Side-chain changes in a minibinder against a Leptotrichia zeta toxin domain-containing protein

Target, a zeta toxin domain-containing protein from Leptotrichia (possibly one domain of it): MENKSFYLFAGVNGVGKTTLFNAINGDMKKSVRINSDEIVREIGKWDSETDQVKAAKIAVGLRNECMEKGNSFNEETTLTGKTILKLIDKVREKNYKLHLFYVGVGSPDISKERIKKRVADGGHHIPDEVVDKRYKESLKNFEKILKKFDNVVVYDNSVRFRTLLQIIDKKVIKIADDLPEWMENTINNNYKVLEVEDFAFVRKETFKNFREI

Starting binder, 67 residues: GWGKLSPFERAAIIKEIFIVFQDAMATKDKKKKERFIDILEKAADYMDGRDEELYNLINNYIKEARK

Predicted complex (target, then binder):
Amino acid sequence: MENKSFYLFAGVNGVGKTTLFNAINGDMKKSVRINSDEIVREIGKWDSETDQVKAAKIAVGLRNECMEKGNSFNEETTLTGKTILKLIDKVREKNYKLHLFYVGVGSPDISKERIKKRVADGGHHIPDEVVDKRYKESLKNFEKILKKFDNVVVYDNSVRFRTLLQIIDKKVIKIADDLPEWMENTINNNYKVLEVEDFAFVRKETFKNFREI
Amino acid sequence: GWGKLSPFERAAIIKEIFIVFQDAMATKDKKKKERFIDILEKAADYMDGRDEELYNLINNYIKEARK
């Protein structure tokens, strides 16, 4: 199995990471999808313990199987708690190529508002104080793990999706001119002016006129 | 070429195309909207014969943006 890969879709609740996954996962559909919320929906008939605990055990089993077999896999996370940080380190130790799609929003209020809409449509409720805590923790963890990843794309979805940062093979190939405050310190402390990369040339030539508008 | 890009790189380009579509839907400026649609048309032309699924997706974006 050539170039075993771990794809991580990250962001606090309500930022649109699932929409991002659904819109762009065509090629990555070949990787094993490990998503605890999807597992809960598939097994939500069990009475002996919380479905969340059962789904977590299944997810761990699938991860271990993937890493034993060298299978590429993808996951979604809020990027909160210690378990995801340990997973990232373990996947690195197994010589996976690491790919991050991170979605942020300008404040936790944006996330809260979108969660309320989702709850009105039958989605899962998350208390405001939990969203506030996760928002801060997710950004803190993002800064910790950013340089561990080989490929990174960061989006702002405060109004609609906007690309903030692109890194390919640890080389920065795009930083947005107008960085939101939540990303500003991470970028200014860690990355410099973008270089035009030859290997990204075909993509850039195809879409270079996007910026004229 | 398109076939030589990694799955991650292709996903990033697919998302950039979606972002152009969002901008086409969001703008009230008819001139800017036509520029965004022109970009989508060029992307569709590029994908023709390279990625049928993406070609069809981009053409759906163009149709929606012109409503």
């Amino acid at each position: 199995m050539e170039n075993k890969s771990f794809y991580l879709f990250a962001g606090v609740n309500g930022v649109g990471k699932t929409t991002l996954f659904n819109a762009i996962n065509g090629d990555m559909k070949k990787s094993v999808r490990i998503n605890s919320d999807e597992i809960v929906r598939e097994i939500g008939k069990w009475d002996s313990e919380t479905d969340q605990v059962k789904a977590a055990k299944i997810a761990v089993g699938l991860r271990n199987e993937c890493m034993e077999k060298g299978n590429s896999f993808n996951e979604e996370t809020t990027l909160t708690g210690k378990t995801i940080l340990k997973l990232i380190d373990k996947v690195r130790e197994k010589n996976y190529k690491l790919h991050l799609f991170y979605v942020g929003v300008g404040s936790p209020d944006i996330s809260k508002e979108r969660i309320k809409k989702r709850v009105a449509d039958g989605g899962h409720h998350i208390p405001d104080e939990v969203v506030d805590k996760r928002y801060k923790e997710s950004l803190k963890n993002f800064e910790k793990i950013l340089k561990k990843f080989d490929n990174v794309v960061v989006y702002d979805n405060s109004v609609r999706f906007r690309t903030l940062l692109q890194i390919i093979d640890k080389k920065v190939i795009k930083i947005a001119d107008d960085l939101p405050e939540w990303m500003e310190n991470t970028i200014n402390n860690n990355y410099k002016v973008l270089e035009v990369e030859d290997f990204a040339f075909v993509r850039k030539e195809t879409f270079k006129n996007f910026r004229e508008i | 070429g398109w076939g030589k890009l990694s799955p991650f790189e292709r996903a990033a380009i697919i998302k950039e195309i979606f972002i152009v579509f969002q901008d086409a839907m969001a703008t009230k400026d008819k001139k800017k909207k036509e520029r965004f649609i022109d970009i989508l048309e060029k992307a569709a032309d590029y994908m023709d014969g390279r990625d049928e699924e993406l070609y069809n997706l981009i053409n759906n974006y163009i149709k929606e943006a012109r409503k």

The binder meets the site mainly through its first helix. Binder F8 lies against target strand residues including F101 and V153, the middle of the helix meets target L20, I24 and Y155, and its far end reaches target loop residues R160 and F161. All structures are predicted, and all outcomes come from scoring those models rather than from measurement. Each candidate is made from the best design so far, the incumbent, and compared with it.

The first candidate changes F to K at position 8 and I to D at position 39, and ranks far lower. Binder F8 had contacted target H99, F101, N151, V152, V153 and I168, while I39, in the second helix, touched target I213. No reliable pose emerges. Charges probably suit these largely nonpolar contacts poorly, although the two effects cannot be separated.

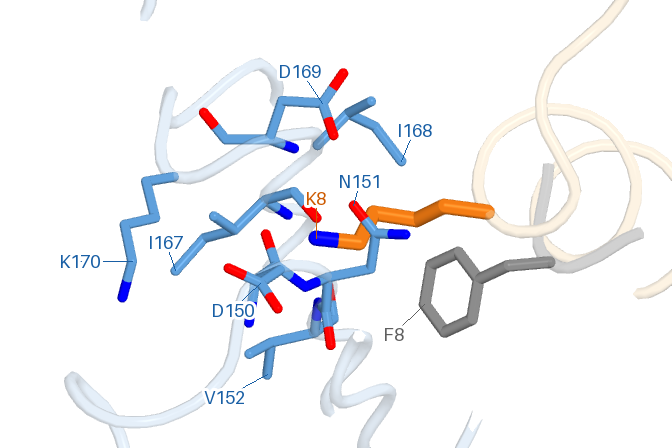
F to K at position 8, overlaid on the earlier pose near target N151, V152 and I168, with the old side chain gray, the new one orange and target residues blue. Throughout, dashed lines are the polar contacts of just the one model drawn; the text follows the consensus of the predictions, so the two can differ.

Changing I to T at position 14 is predicted to strengthen binding, and this candidate becomes the incumbent. Both side chains only graze target A23, and binder A11 loses its contact with target F101. The contacts do not explain the gain.

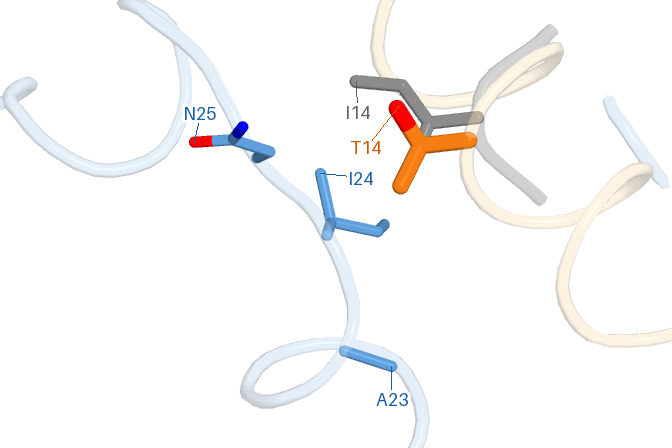
I to T at position 14, with target A23, I24 and N25.

With F to H at position 8 and E to F at position 9, predicted binding is greatly reduced. In the incumbent, F8 covers the target's strand patch and E9 touches target F207; the candidate cannot be placed with confidence. The more polar histidine may fit that patch badly, but either change could be responsible.

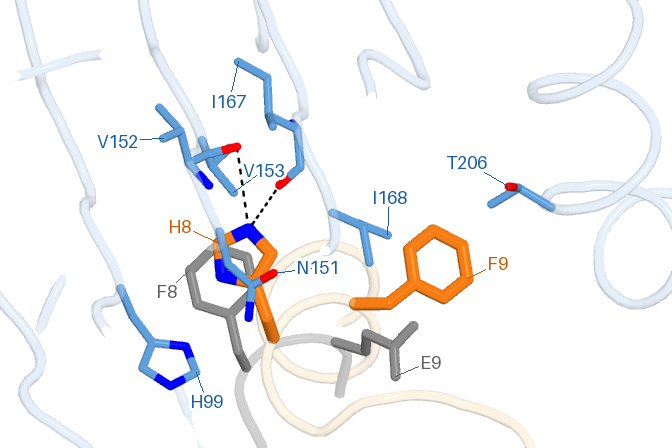
F to H at position 8 and E to F at position 9, with target H99, V153, I168 and T206.

A change of Q to Y at position 22 ranks far worse. The glutamine had rested against target R160 and F161 and hydrogen-bonded to the F161 backbone. With tyrosine the model finds no dependable pose, which suggests that this incumbent relies on those contacts or cannot accommodate the ring.

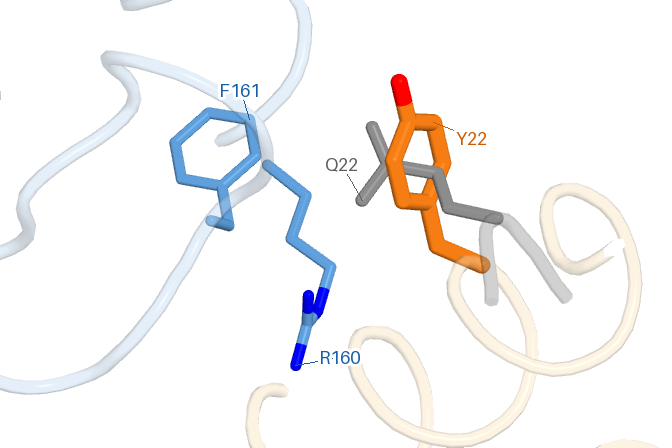
Q to Y at position 22, with target R160 and F161.

Pairing P to T at position 7 with L to K at position 57 is superior by the score, and both are kept. Where proline touched target D27, threonine hydrogen-bonds to target E2 through both backbone and side chain and lies against target Y7. In the third helix, K57 bonds to the backbone of target A23, whereas leucine had no consistent partner. Target D27 also trades its salt bridge with binder R10 for a hydrogen bond with binder T14, and binder A11 gains contact with target D27 and F101. The added hydrogen bonds plausibly help, but neither change can be credited alone.

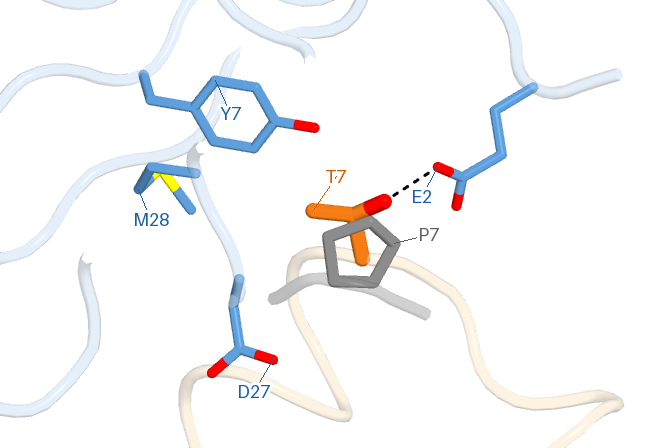
P to T at position 7, with target E2, Y7 and D27.

Next, I to V at position 13 and T to M at position 14 together rank far lower. Position 13 moves from target F207 and F210 to V202 and T206. Methionine still touches target I24 but loses the hydrogen bond to target D27, which pairs with binder R10 again. Either the altered packing or the missing bond could account for the drop.

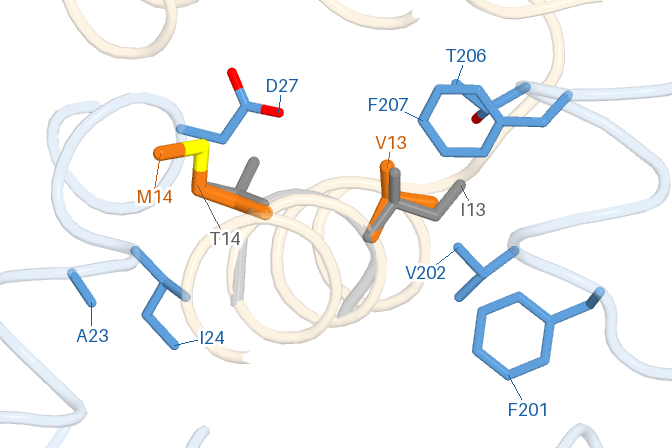
I to V at position 13 and T to M at position 14, with target I24, D27, V202, T206 and F207.

With F to T at position 18, predicted binding is improved, giving a new incumbent. The phenylalanine had spanned target T19 and A23; threonine touches only A23, and binder Q22 eases away from target R160 and F161. Since contacts are only lost, the reason is unclear, though a smaller residue may sit more comfortably against this target helix.

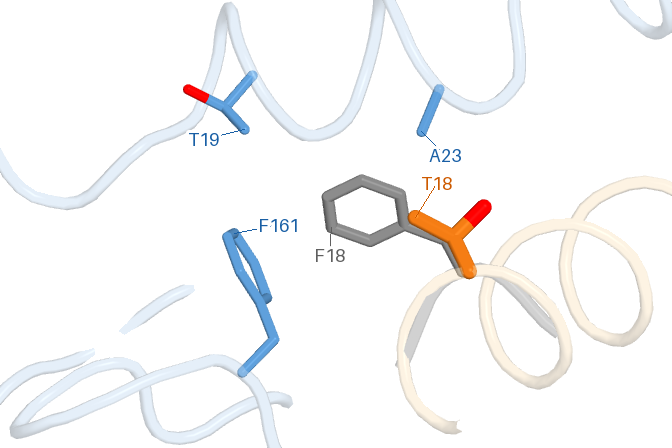
F to T at position 18, with target T19, A23 and F161.

Changing A to V at position 26 leaves predicted binding essentially unchanged, so alanine stays. Both residues lie against target R160, and the extra methyl groups find no new partner.

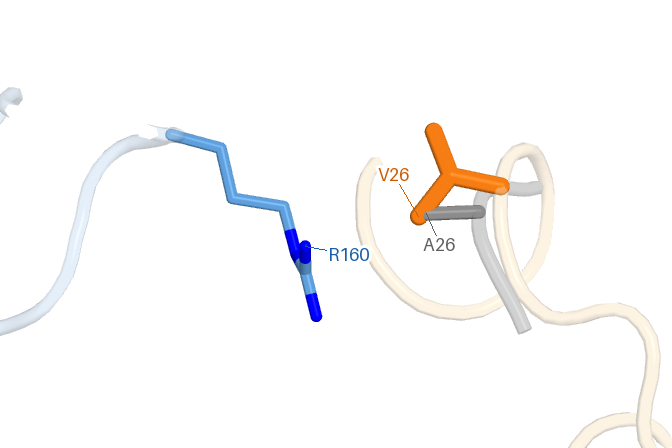
A to V at position 26, with target R160.

The combination of I to E at position 19 and D to E at position 23 is far inferior by the score. Binder I19 had lain against target Y155 and F161, while binder D23 formed salt bridges with target R160 and R211. The new pose is too uncertain to interpret. A carboxylate against aromatic rings seems the likelier cost, since position 23 keeps its charge, but neither change is tested alone.

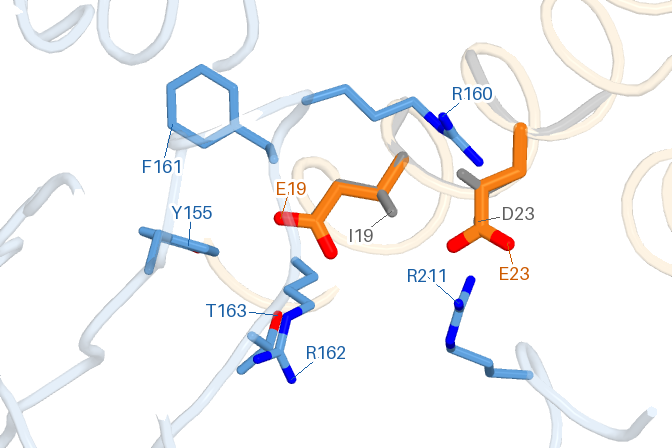
I to E at position 19 and D to E at position 23, overlaid on the earlier pose near target Y155, R160, F161 and R211.

A change of K to M at position 15 ranks higher and is carried forward. Methionine meets the same target residues as lysine, L20, Y155 and F161, and binder I19 gains contact with target R162. It probably offers similar reach without burying a charge among hydrophobic side chains.

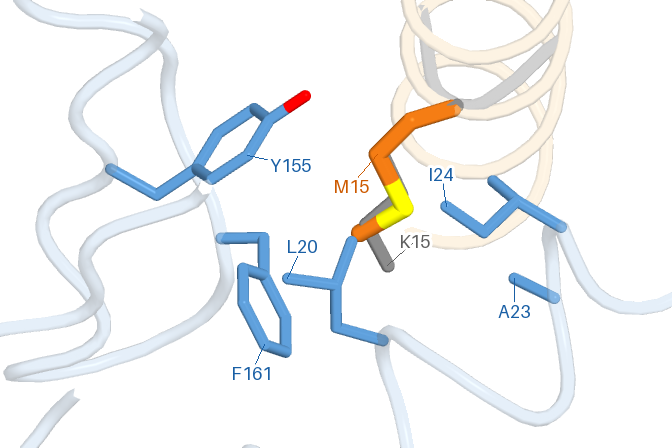
K to M at position 15, with target L20, Y155 and F161.

Changing T to L at position 14 is predicted to weaken binding sharply. Leucine retains contact with target I24 but cannot hydrogen-bond to target D27, which turns to binder R10. The pose shifts, separating binder T18 from target A23 and binder I19 from target R162. Together with the isoleucine and methionine results, this suggests that larger nonpolar residues suit position 14 poorly.

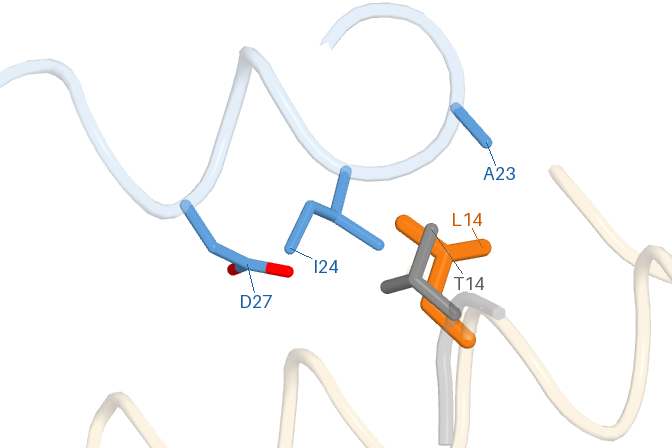
T to L at position 14, with target A23, I24 and D27.

The candidate with T to N at position 14 and M to S at position 15 ranks far worse. Asparagine preserves the contact with target I24 and the bond to D27. Serine hydrogen-bonds to target Y155 but no longer reaches L20 or F161, and binder I19 and A26 lose target R162 and R160, respectively. Lost hydrophobic packing at position 15 is the likelier cause, although asparagine may contribute.

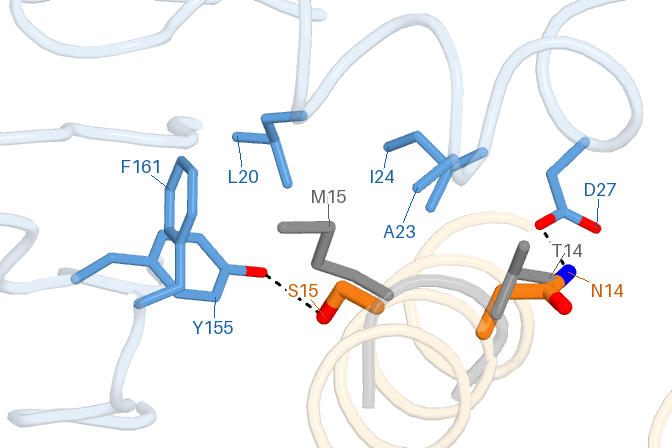
T to N at position 14 and M to S at position 15, with target L20, I24, D27, Y155 and F161.

With E to S at position 53, the ranking is about the same, and the incumbent stands. This third-helix glutamate forms a salt bridge with target K29, while serine makes no lasting contact. The bridge apparently contributes little.

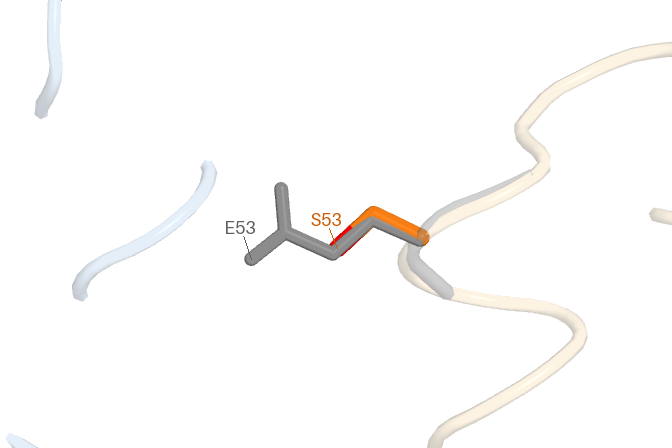
E to S at position 53, with the old binder overlaid on the new pose and no target residue near enough to draw.

On its own, E to F at position 9 is inferior by the score. Both residues touch target I168, but the pose shifts, and binder T18 and I19 lose target A23 and R162, respectively. The ring may disturb the seating of the helix without gaining a partner.

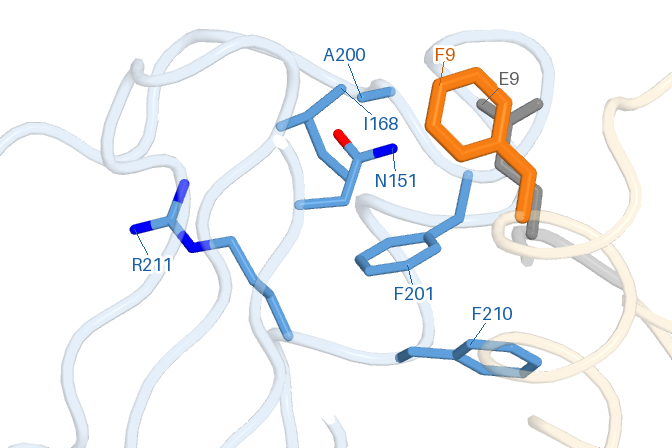
E to F at position 9, with target N151, I168 and F210.

Applied to the present incumbent, Q to Y at position 22 ranks about level and is not adopted. Glutamine now only brushes target R160 and F161. Tyrosine rests against F161, and binder V20, R35 and I39 gain contacts near the target's C terminus. The same change was very costly earlier, perhaps because glutamine then had a larger role in the interface.

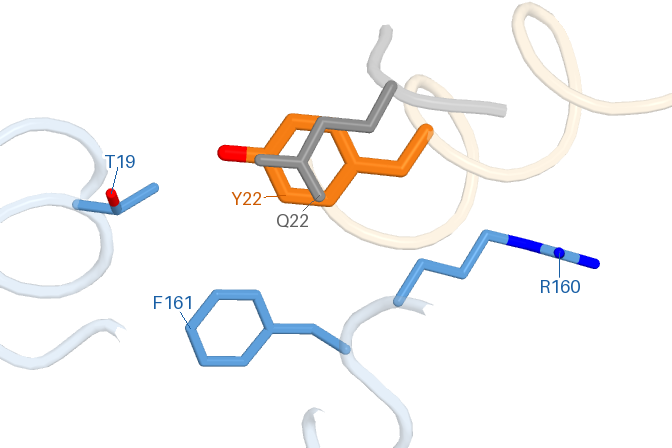
Q to Y at position 22, with target T19, R160 and F161.

With F to Y at position 8, predicted binding is reduced. Tyrosine keeps most of the ring's contacts and adds hydrogen bonds to the backbone of target V152 and V153. However, it loses target I168, and binder E16 loses its bond to target Q166. The new bonds may not repay the cost of fitting a hydroxyl into this patch.

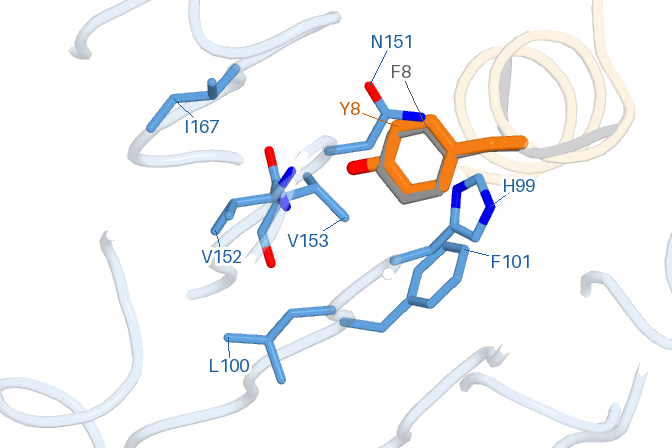
F to Y at position 8, with target H99, F101, V152 and V153.

The best design overall carries P to T at position 7, I to T at position 14, K to M at position 15, F to T at position 18 and L to K at position 57. It ranks far higher than the start, and its interface is predicted with confidence.

Final binder: GWGKLSTFERAAITMEITIVFQDAMATKDKKKKERFIDILEKAADYMDGRDEELYNKINNYIKEARK

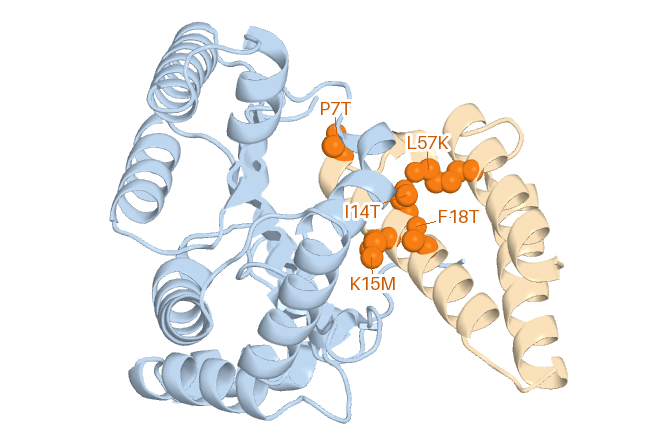
The final complex, with the target pale blue, the binder pale orange and side chains that differ from the start as orange spheres.

For this target, the predictions favor a binder helix with phenylalanine at position 8 against the target's strands, and methionine at 15 and probably a hydrophobic residue at 19 against target Y155 and F161. They prefer compact threonines at 14 and 18, facing target A23, I24 and D27. Binder T7 and K57, favored as a pair, add hydrogen bonds. Binder E16 bonds to target T163 and Q166, and binder D23 pairs with target R160, though neither is tested alone.

Binder positions 26 and 53 tolerate the changes tried, while tolerance at 22 depends on the rest of the design. The predictions argue against charged or more polar residues at 8, 15 and probably 19, larger nonpolar residues at 14, and phenylalanine at 9.